# Editing a minibinder against DNA-N1-methyladenine dioxygenase

The target is a DNA-N1-methyladenine dioxygenase from Gammaproteobacteria: MEAFINRINLLPYDGQVNNLGIVIDYPSSLFYNLVTELPWQADIVTLFGKTHITTRQIVWMGDSNIDYQYSGHRRQTIPWTDTMFHVKQHVEQQLSALGIDANFNSCLLNYYPSGDDGMGYHDDDEKELGEQPVIASLSLGATRKFVFKHKKTQDKVELYLESGQLIVMHGDTQSFWKHSITKTKTVATGRISLTFRQIYSNNQS

The starting design is a 73-residue minibinder: KTAEEMLGIVVKHGLPGHSEDQQKRANELFDKYAVDGEISKEVAESFAKDYRKIFDFLDDDQFESFKADVMAN

Here is the predicted structure of the unmutated complex.
């Protein structure tokens, strides 16, 4: 992709998000392979002492001995598949070309079967991610609206993330911005988000 | 609204939080307003407004829709 465009910060202030463009040669094939090959499980939401099983599906993949809570439940990673390990290395290479060093040891995969599925505003603020985490998000399948909202000013930055598109969130982004994937009635097909993270040092306990 | 009904409304509007802190605050909020495990119609609007302080909504229309469901019979 064009080097100048992928160096532009998509956030107006208080963080850094770069759009690396379409970085997967055959994103539809990768999407199909991941949907059919991975052990998808419904995500579980627990609030008010009650549990809901969502239509959104997840796979948590990574290096051994990573112990990480998600949506109020302890989850362990499954090992990298050959496909996902190569995707991880490719993503790392794309970031390295911009001078962004990353050594990802985990990927949270979210499968949104249709536009009826989304995710409300949140940040990736877990202490296990450390200061100024580098987080890469690779999209596959349907184009979906992805929104950053500043925690204090309420300014919004809206993106439409396409199949094979890679963005990187780094700097102070998680400290100052929340992000969401907007539900929509106009998208009937599925999307996978691949969220690559480096998780530090809670796996001893 | 019971805990189960309230969770159903939260899920309907796509509002679950990721952080352990947000979940804890939401649970505490429910316990603050609930009497015998239920959020009454009389406190439903106040509950919804306080809930918005924990979890952001995309816009006022999303919040008003959520609030209407919380306040419905």
């Amino acid at each position: 992709m064009e080097a100048f465009i992928n160096r532009i910060n998509l956030l107006p202030y208080d963080g850094q998000v770069n759009n690396l463009g379409i970085v997967i040669d055959y994103p539809s094939s990768l999407f199909y392979n991941l949907v059919t090959e991975l052990p998808w499980q419904a995500d579980i939401v627990t609030l008010f002492g009650k549990t809901h099983i969502t239509t959104r599906q997840i796979v948590w993949m990574g290096d051994s001995n990573i112990d990480y809570q998600y949506s109020g439940h302890r989850r362990q990673t499954i090992p990298w598949t050959d496909t996902m390990f190569h995707v991880k290395q490719h993503v790392e290479q794309q970031l390295s070309a911009l001078g962004i060093d990353a050594n990802f040891n985990s990927c949270l995969l979210n499968y949104y079967p249709s536009g009826d599925d989304g995710m409300g505003y949140h940040d990736d603020d877990e202490k296990e991610l450390g200061e100024q985490p580098v987080i890469a998000s690779l999209s596959l399948g349907a184009t979906r609206k992805f929104v950053f909202k500043h925690k204090k000013t309420q300014d919004k930055v809206e993106l439409y993330l396409e199949s094979g598109q890679l963005i990187v969130m780094h700097g102070d982004t998680q400290s100052f911005w929340k992000h969401s994937i907007t539900k929509t009635k106009t998208v009937a097909t599925g999307r996978i988000s691949l969220t690559f993270r480096q998780i530090y040092s809670n796996n001893q306990s | 609204k019971t805990a189960e009904e309230m969770l159903g409304i939260v899920v309907k509007h796509g509002l679950p939080g990721h952080s352990e802190d947000q979940q804890k605050r939401a649970n505490e909020l429910f316990d603050k307003y609930a009497v015998d495990g239920e959020i009454s119609k009389e406190v439903a609007e106040s509950f919804a407004k306080d809930y918005r302080k924990i979890f952001d909504f995309l816009d006022d229309d999303q919040f008003e829709s959520f609030k209407a469901d919380v306040m419905a019979n």

The site centres on target residues Leu47 to His52, where a loop bearing Phe48 joins two strands. Binder residues Ala3, Met6, Val10, Phe30, Phe47 and Tyr51 surround that aromatic ring, while a binder loop reaches target Tyr121 and Lys178. Every structure and outcome here is predicted by computer, not measured. Each variant is compared with the current lead, initially the starting design.

## p.Val11Gly and p.Leu58His

Binder Val11, in helix 1, rests against target His52, and loop residue Leu58 against target Tyr121. With both replaced, the model finds binding far less likely and cannot place the binder reliably. Glycine may loosen the helix and histidine may be too polar, but their effects cannot be separated.

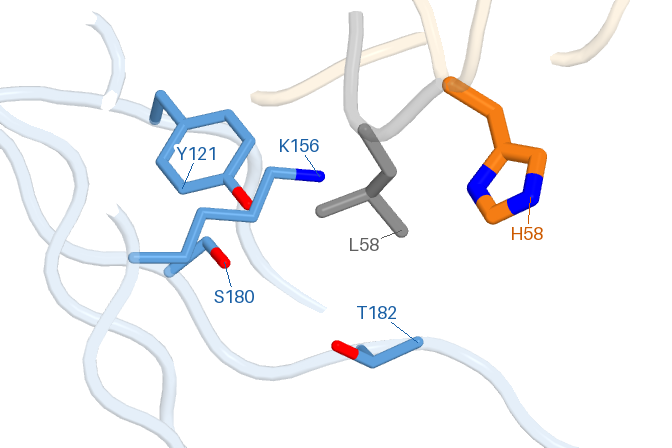
The p.Leu58His edit near target Tyr121 and Lys156, with the old side chain gray, the new one orange and target residues blue. Each close-up shows one of several predicted models, with close polar atoms joined by dashes; some don't hold up in repeat predictions, and the text doesn't count them.

## p.Gln23Lys

Gln23, in binder helix 2, lies against target Leu47. Lysine leaves the predicted likelihood of binding about the same and is not adopted. Its methylene groups probably substitute for glutamine's, since the contact survives, although binder Phe47 leaves target Phe48.

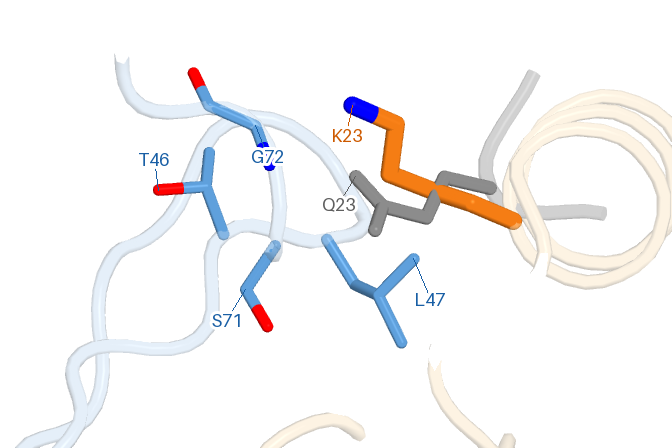
The p.Gln23Lys edit beside target Leu47 and Ser71.

## p.Leu7Val and p.Val11Asn

In binder helix 1, Leu7 touches target Lys50, Thr51 and His52, and Val11 shares the histidine. This variant is far less likely to bind, by the model. No dependable arrangement emerges. Both replacements are poor helix formers, and asparagine makes a nonpolar contact polar, so either could be responsible.

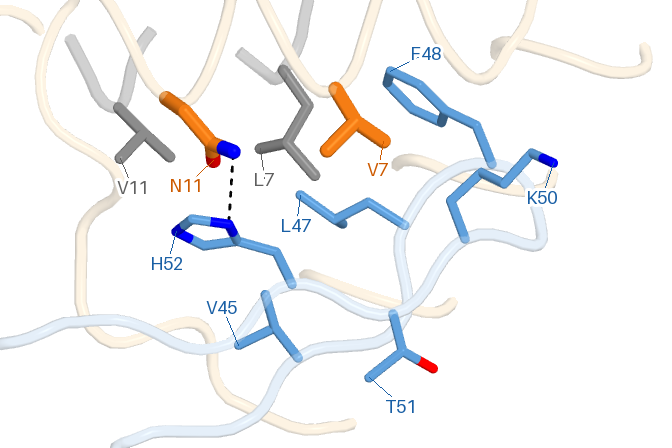
The p.Leu7Val and p.Val11Asn edits facing target Lys50, Thr51 and His52.

## p.Gly14Lys

Binder Gly14 sits in a loop, just brushing target Gly120. Lysine makes predicted binding far less likely. The complex becomes uncertain, perhaps because this loop needs glycine's small size or backbone freedom.

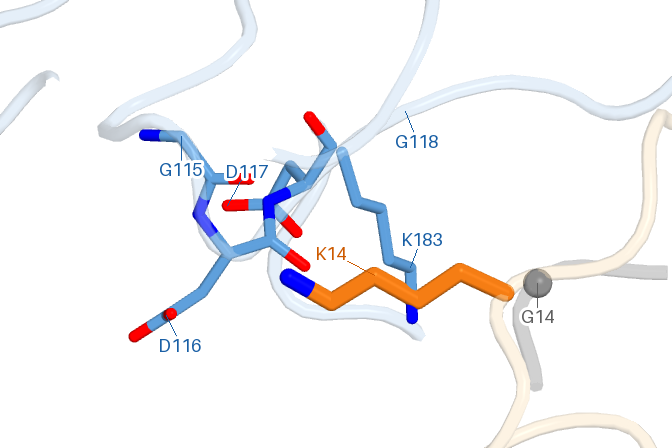
The p.Gly14Lys variant laid onto the earlier pose, near target Asp116, Asp117 and Lys183.

## p.Asn27Leu and p.Leu58Met

Asn27, in binder helix 2, hydrogen-bonds to the backbone of target Phe48, while binder Leu58 meets target Tyr121. By the model, this variant is more likely to bind, and it becomes the current lead.

Leu27 now presses against target Phe48, whereas Met58 only grazes target Tyr121 and Lys149. Binder Ala26 also reaches target Phe48, and binder Asp59 forms a salt bridge with target Lys156. These additions may explain the gain, but neither edit can be credited alone.

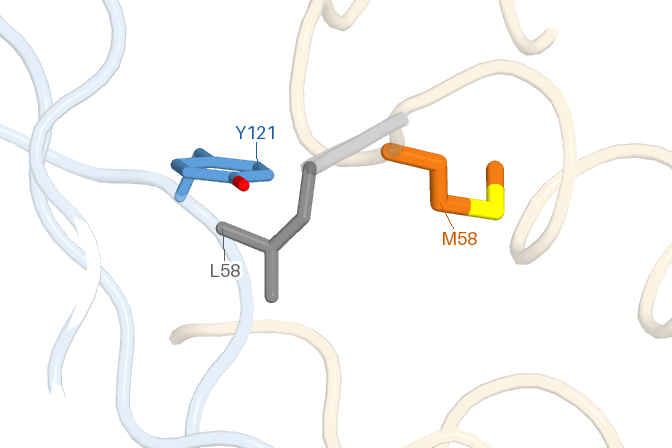
The p.Leu58Met edit beside target Tyr121, with the old binder laid onto the new pose.

## p.Leu27Asp

Aspartate replaces the binder's new leucine, which lies against target Phe48. Binding becomes more likely in the model, so the edit is carried forward with Met58.

Asp27 both touches target Phe48 and restores the hydrogen bond to its backbone, plausibly because a carboxylate is a good acceptor. Further away, binder Pro16 gains target Met119, and binder Asp59 bonds with target Tyr121 and Lys149, although Ala26 of the binder loses its contact.

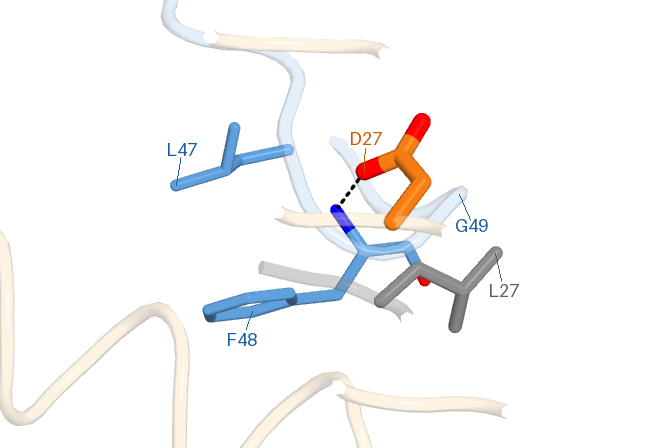
The p.Leu27Asp edit beside target Leu47, Phe48 and Gly49.

## p.Asp56Asn

Binder loop residue Asp56 makes a backbone hydrogen bond to target Lys178. Its neutral counterpart is far less likely to bind, according to the model. Asn56 holds no stable contact, and neighbouring Phe57 releases target Gly120 and Tyr121. Because the two side chains are similar in shape, negative charge probably helps position this loop.

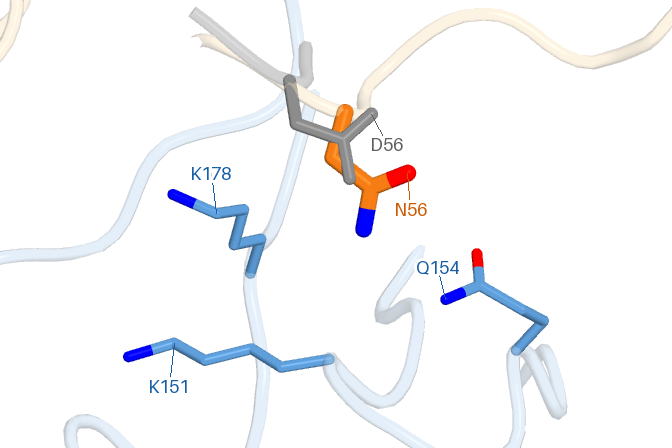
The p.Asp56Asn edit near target Lys151, Gln154 and Lys178.

## p.Leu7Lys

Binder Leu7, still against target Lys50, Thr51 and His52, now changes alone. The modelled likelihood of binding falls sharply, and no reliable complex forms. A positive charge may be poorly accommodated so close to target Lys50.

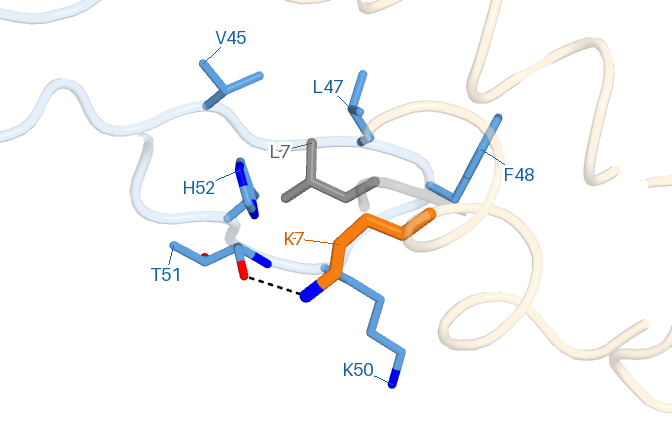
The p.Leu7Lys edit facing target Leu47, Lys50 and His52.

## p.Pro16Ala and p.Gln23Leu

Binder loop residue Pro16 contacts target Met119 and His122, and binder Gln23 contacts target Leu47. The model rates the double variant far less likely to bind. Leu23 keeps its partner, but Ala16 merely skims target Val45 and Leu47, and binder Gly14 loses its backbone bond to target Gly120. Removing proline's rigid ring may displace the loop, though that edit is not isolated.

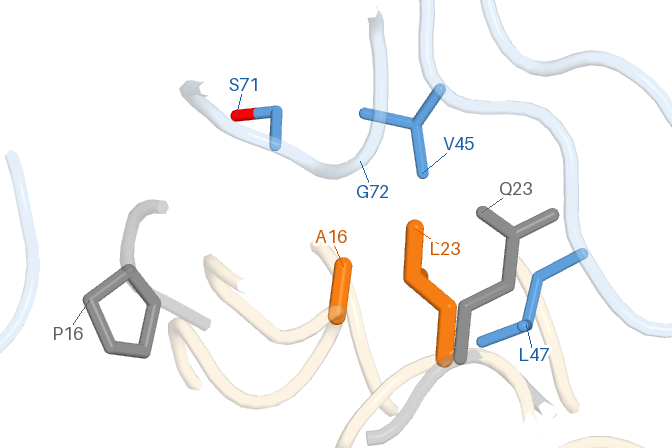
The p.Pro16Ala and p.Gln23Leu edits near target Val45 and Leu47, with the old binder laid onto the new pose.

## p.Phe57Val

Binder loop residue Phe57 lies over target Gly120 and Tyr121, pairing backbones with the latter. With valine, predicted binding is much less likely. Val57 touches target Tyr121 and Lys178 and bonds to Lys149, while binder Lys12, Gly14 and Pro16 lose contacts. New contacts at target Val45 and Lys50 suggest that the shorter, branched side chain lets the binder shift.

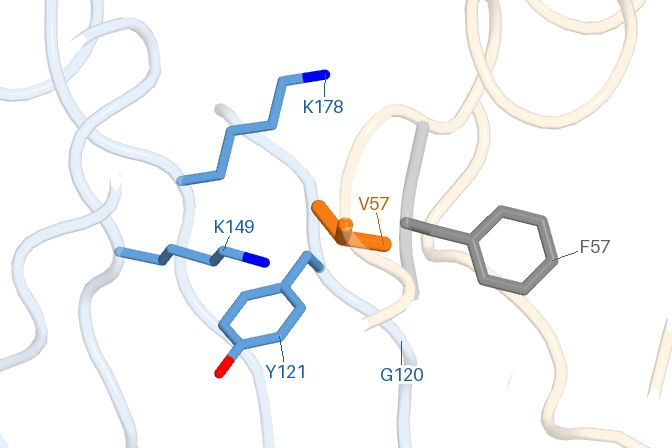
The p.Phe57Val edit among target Gly120, Tyr121, Lys149 and Lys178.

## p.Tyr51Ile

Tyr51, in binder helix 3, borders target Phe48. Isoleucine gives a design more likely to bind, by the model, and joins Asp27 and Met58 in the current lead.

Ile51 retains the contact, although binder Asp27 now holds that target residue only by its hydrogen bond. Binder Val11 gains target Val45, and binder Asp56 forms a salt bridge with target Lys178. A smaller hydrophobic side chain may let the surfaces settle together better.

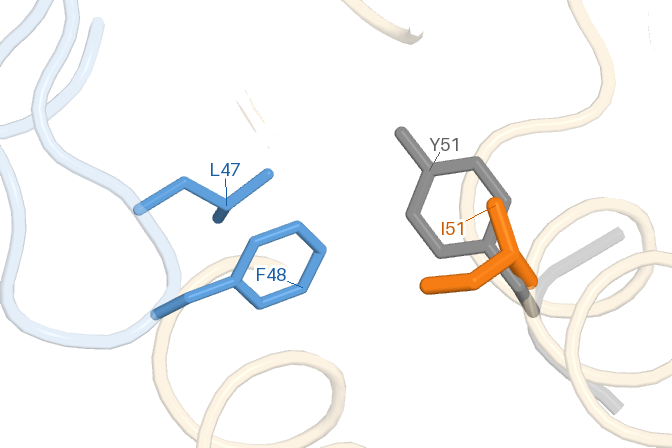
The p.Tyr51Ile edit beside target Leu47 and Phe48.

## p.Gly14Tyr

Binder Gly14 now pairs backbones with target Gly120. Tyrosine leaves the design far less likely to bind in the model. Yet it preserves that bond, adds one to target Asp116, and spreads across target Asp116 to Met119 and Lys183. These contacts do not explain the decline; loop strain is one possibility.

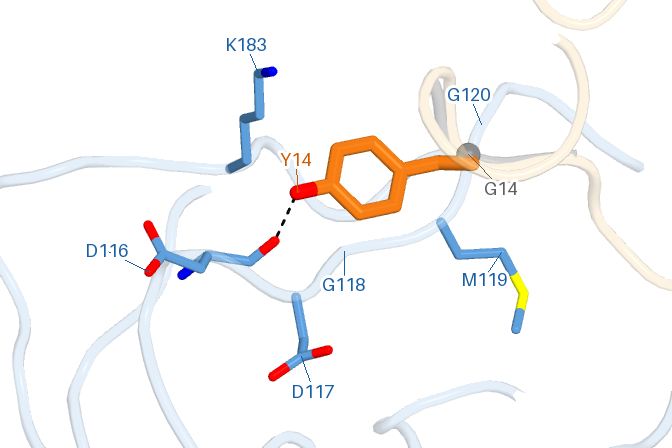
The p.Gly14Tyr edit alongside target Asp116 to Gly120 and Lys183.

## p.Lys12Ser

Lys12, in binder helix 1, hydrogen-bonds through its backbone to target Lys183. The model sees serine as about equally likely to bind, and the current lead stands. The bond persists, presumably because it needs no particular side chain.

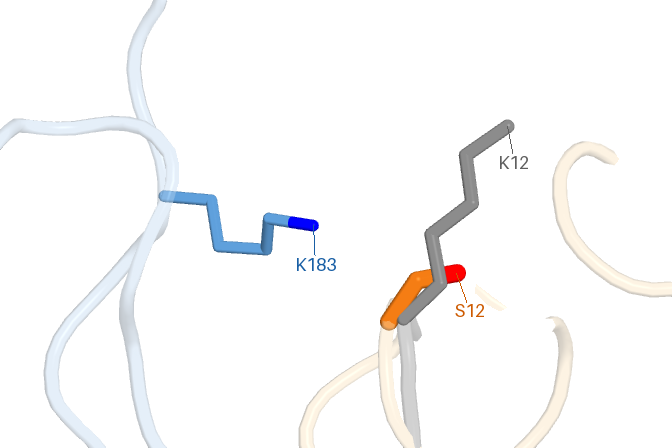
The p.Lys12Ser edit beside target Lys183.

## p.Leu7Gly

Binder Leu7 now spans target Leu47, Lys50, Thr51 and His52. Removing its side chain hardly changes the predicted chance of binding, and the edit is not kept. Gly7 makes only glancing contacts, and binder Val10 picks up target Leu47 as binder Gln23 and Ala26 leave it. Leucine's bulk appears dispensable in this lead, suggesting that lysine's earlier cost comes from what it introduces.

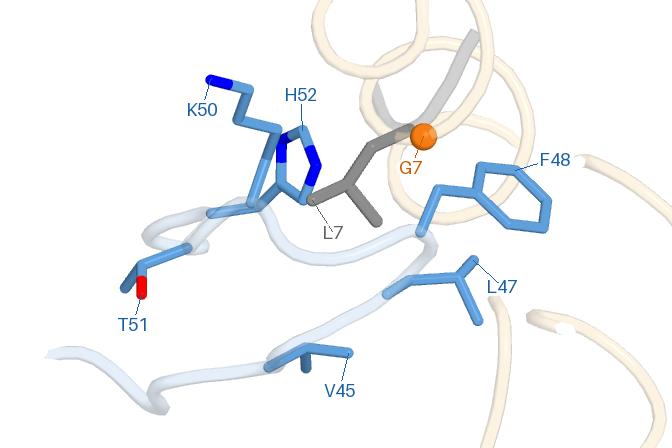
The p.Leu7Gly edit facing target Leu47, Phe48 and His52.

## p.Gly14Asn

Asparagine replaces binder Gly14, the backbone partner of target Gly120. By the model, binding is far less likely. Asn14 loses the hydrogen bond, and binder Pro16 and Phe57 lose packing against target Met119 and Gly120, respectively. With three dissimilar replacements faring badly, the loop probably needs a conformation that glycine adopts most easily.

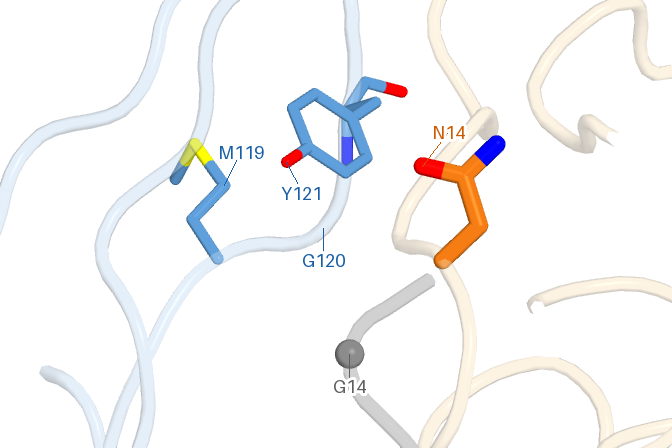
The p.Gly14Asn edit near target Met119, Gly120 and Tyr121.

## p.Gln62Glu

Gln62, in binder helix 4, scarcely reaches target Tyr121. Glutamate is predicted to be about as likely to bind, so glutamine stays. Glu62 has no lasting target contact, suggesting a peripheral position.

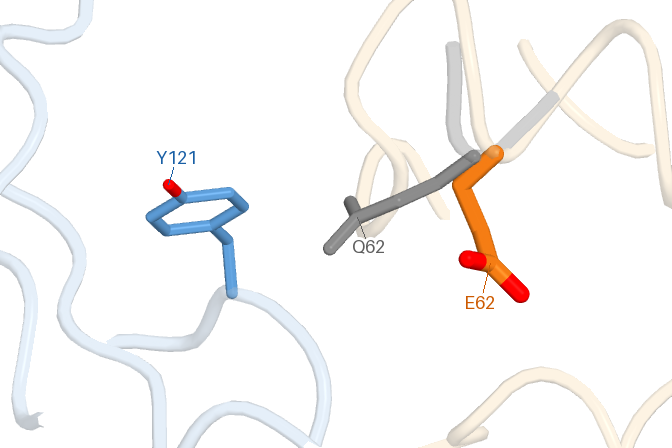
The p.Gln62Glu edit near target Tyr121.

## p.Ile51Val and p.Phe57Leu

Binder Ile51 touches target Phe48, while binder Phe57 engages target Gly120 and Tyr121. Shrinking both makes binding far less likely, by the model. Val51 loses steady contact, Leu57 moves to target His122 and Lys178, and binder Asp56 loses its salt bridge. Either side chain may be too small for its place.

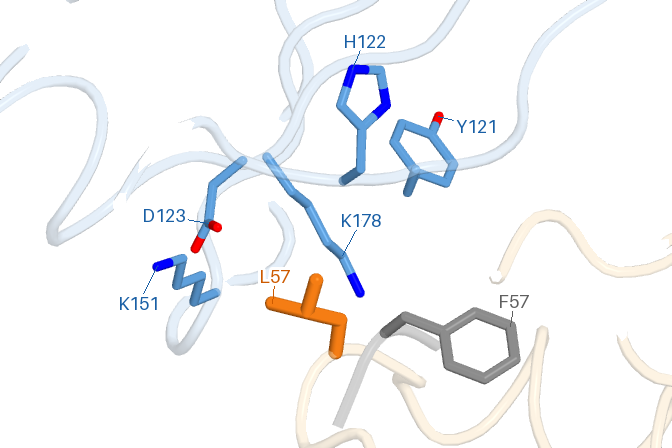
The p.Phe57Leu edit near target Tyr121, His122 and Lys178, with the old binder laid onto the new pose.

## The design with p.Asn27Asp, p.Tyr51Ile and p.Leu58Met

The best design, far more likely to bind than the start by the model, is: KTAEEMLGIVVKHGLPGHSEDQQKRADELFDKYAVDGEISKEVAESFAKDIRKIFDFMDDDQFESFKADVMAN

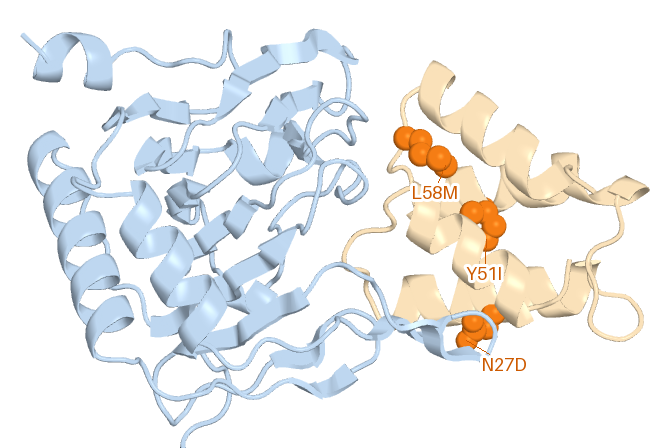
The whole final complex, with the target pale blue, the binder pale orange and the changed side chains Asp27, Ile51 and Met58 as orange spheres.

## What this target wants

The predictions favor a hydrophobic enclosure for target Phe48, built from binder Ala3, Met6, Val10, Phe30, Phe47 and Ile51, with Asp27 bonding to the target backbone. Nearby, nonpolar binder Val11 covers target Val45, His52 and Thr54.

They also favor two binder loops along target Met119 to His122. One carries Gly14 and Pro16. The other carries aromatic Phe57, acidic Asp56 facing target Lys178, and Asp59 facing target Lys156. The evidence for binder Val11, Pro16 and Met58 comes only from paired edits.

In the binder, the predictions argue against any side chain at position 14, lysine at 7, a neutral residue at 56 and a smaller one at 57. They tolerate Gly7, Ser12, Lys23 and Glu62 individually, and they do not reward extra contacts for their own sake.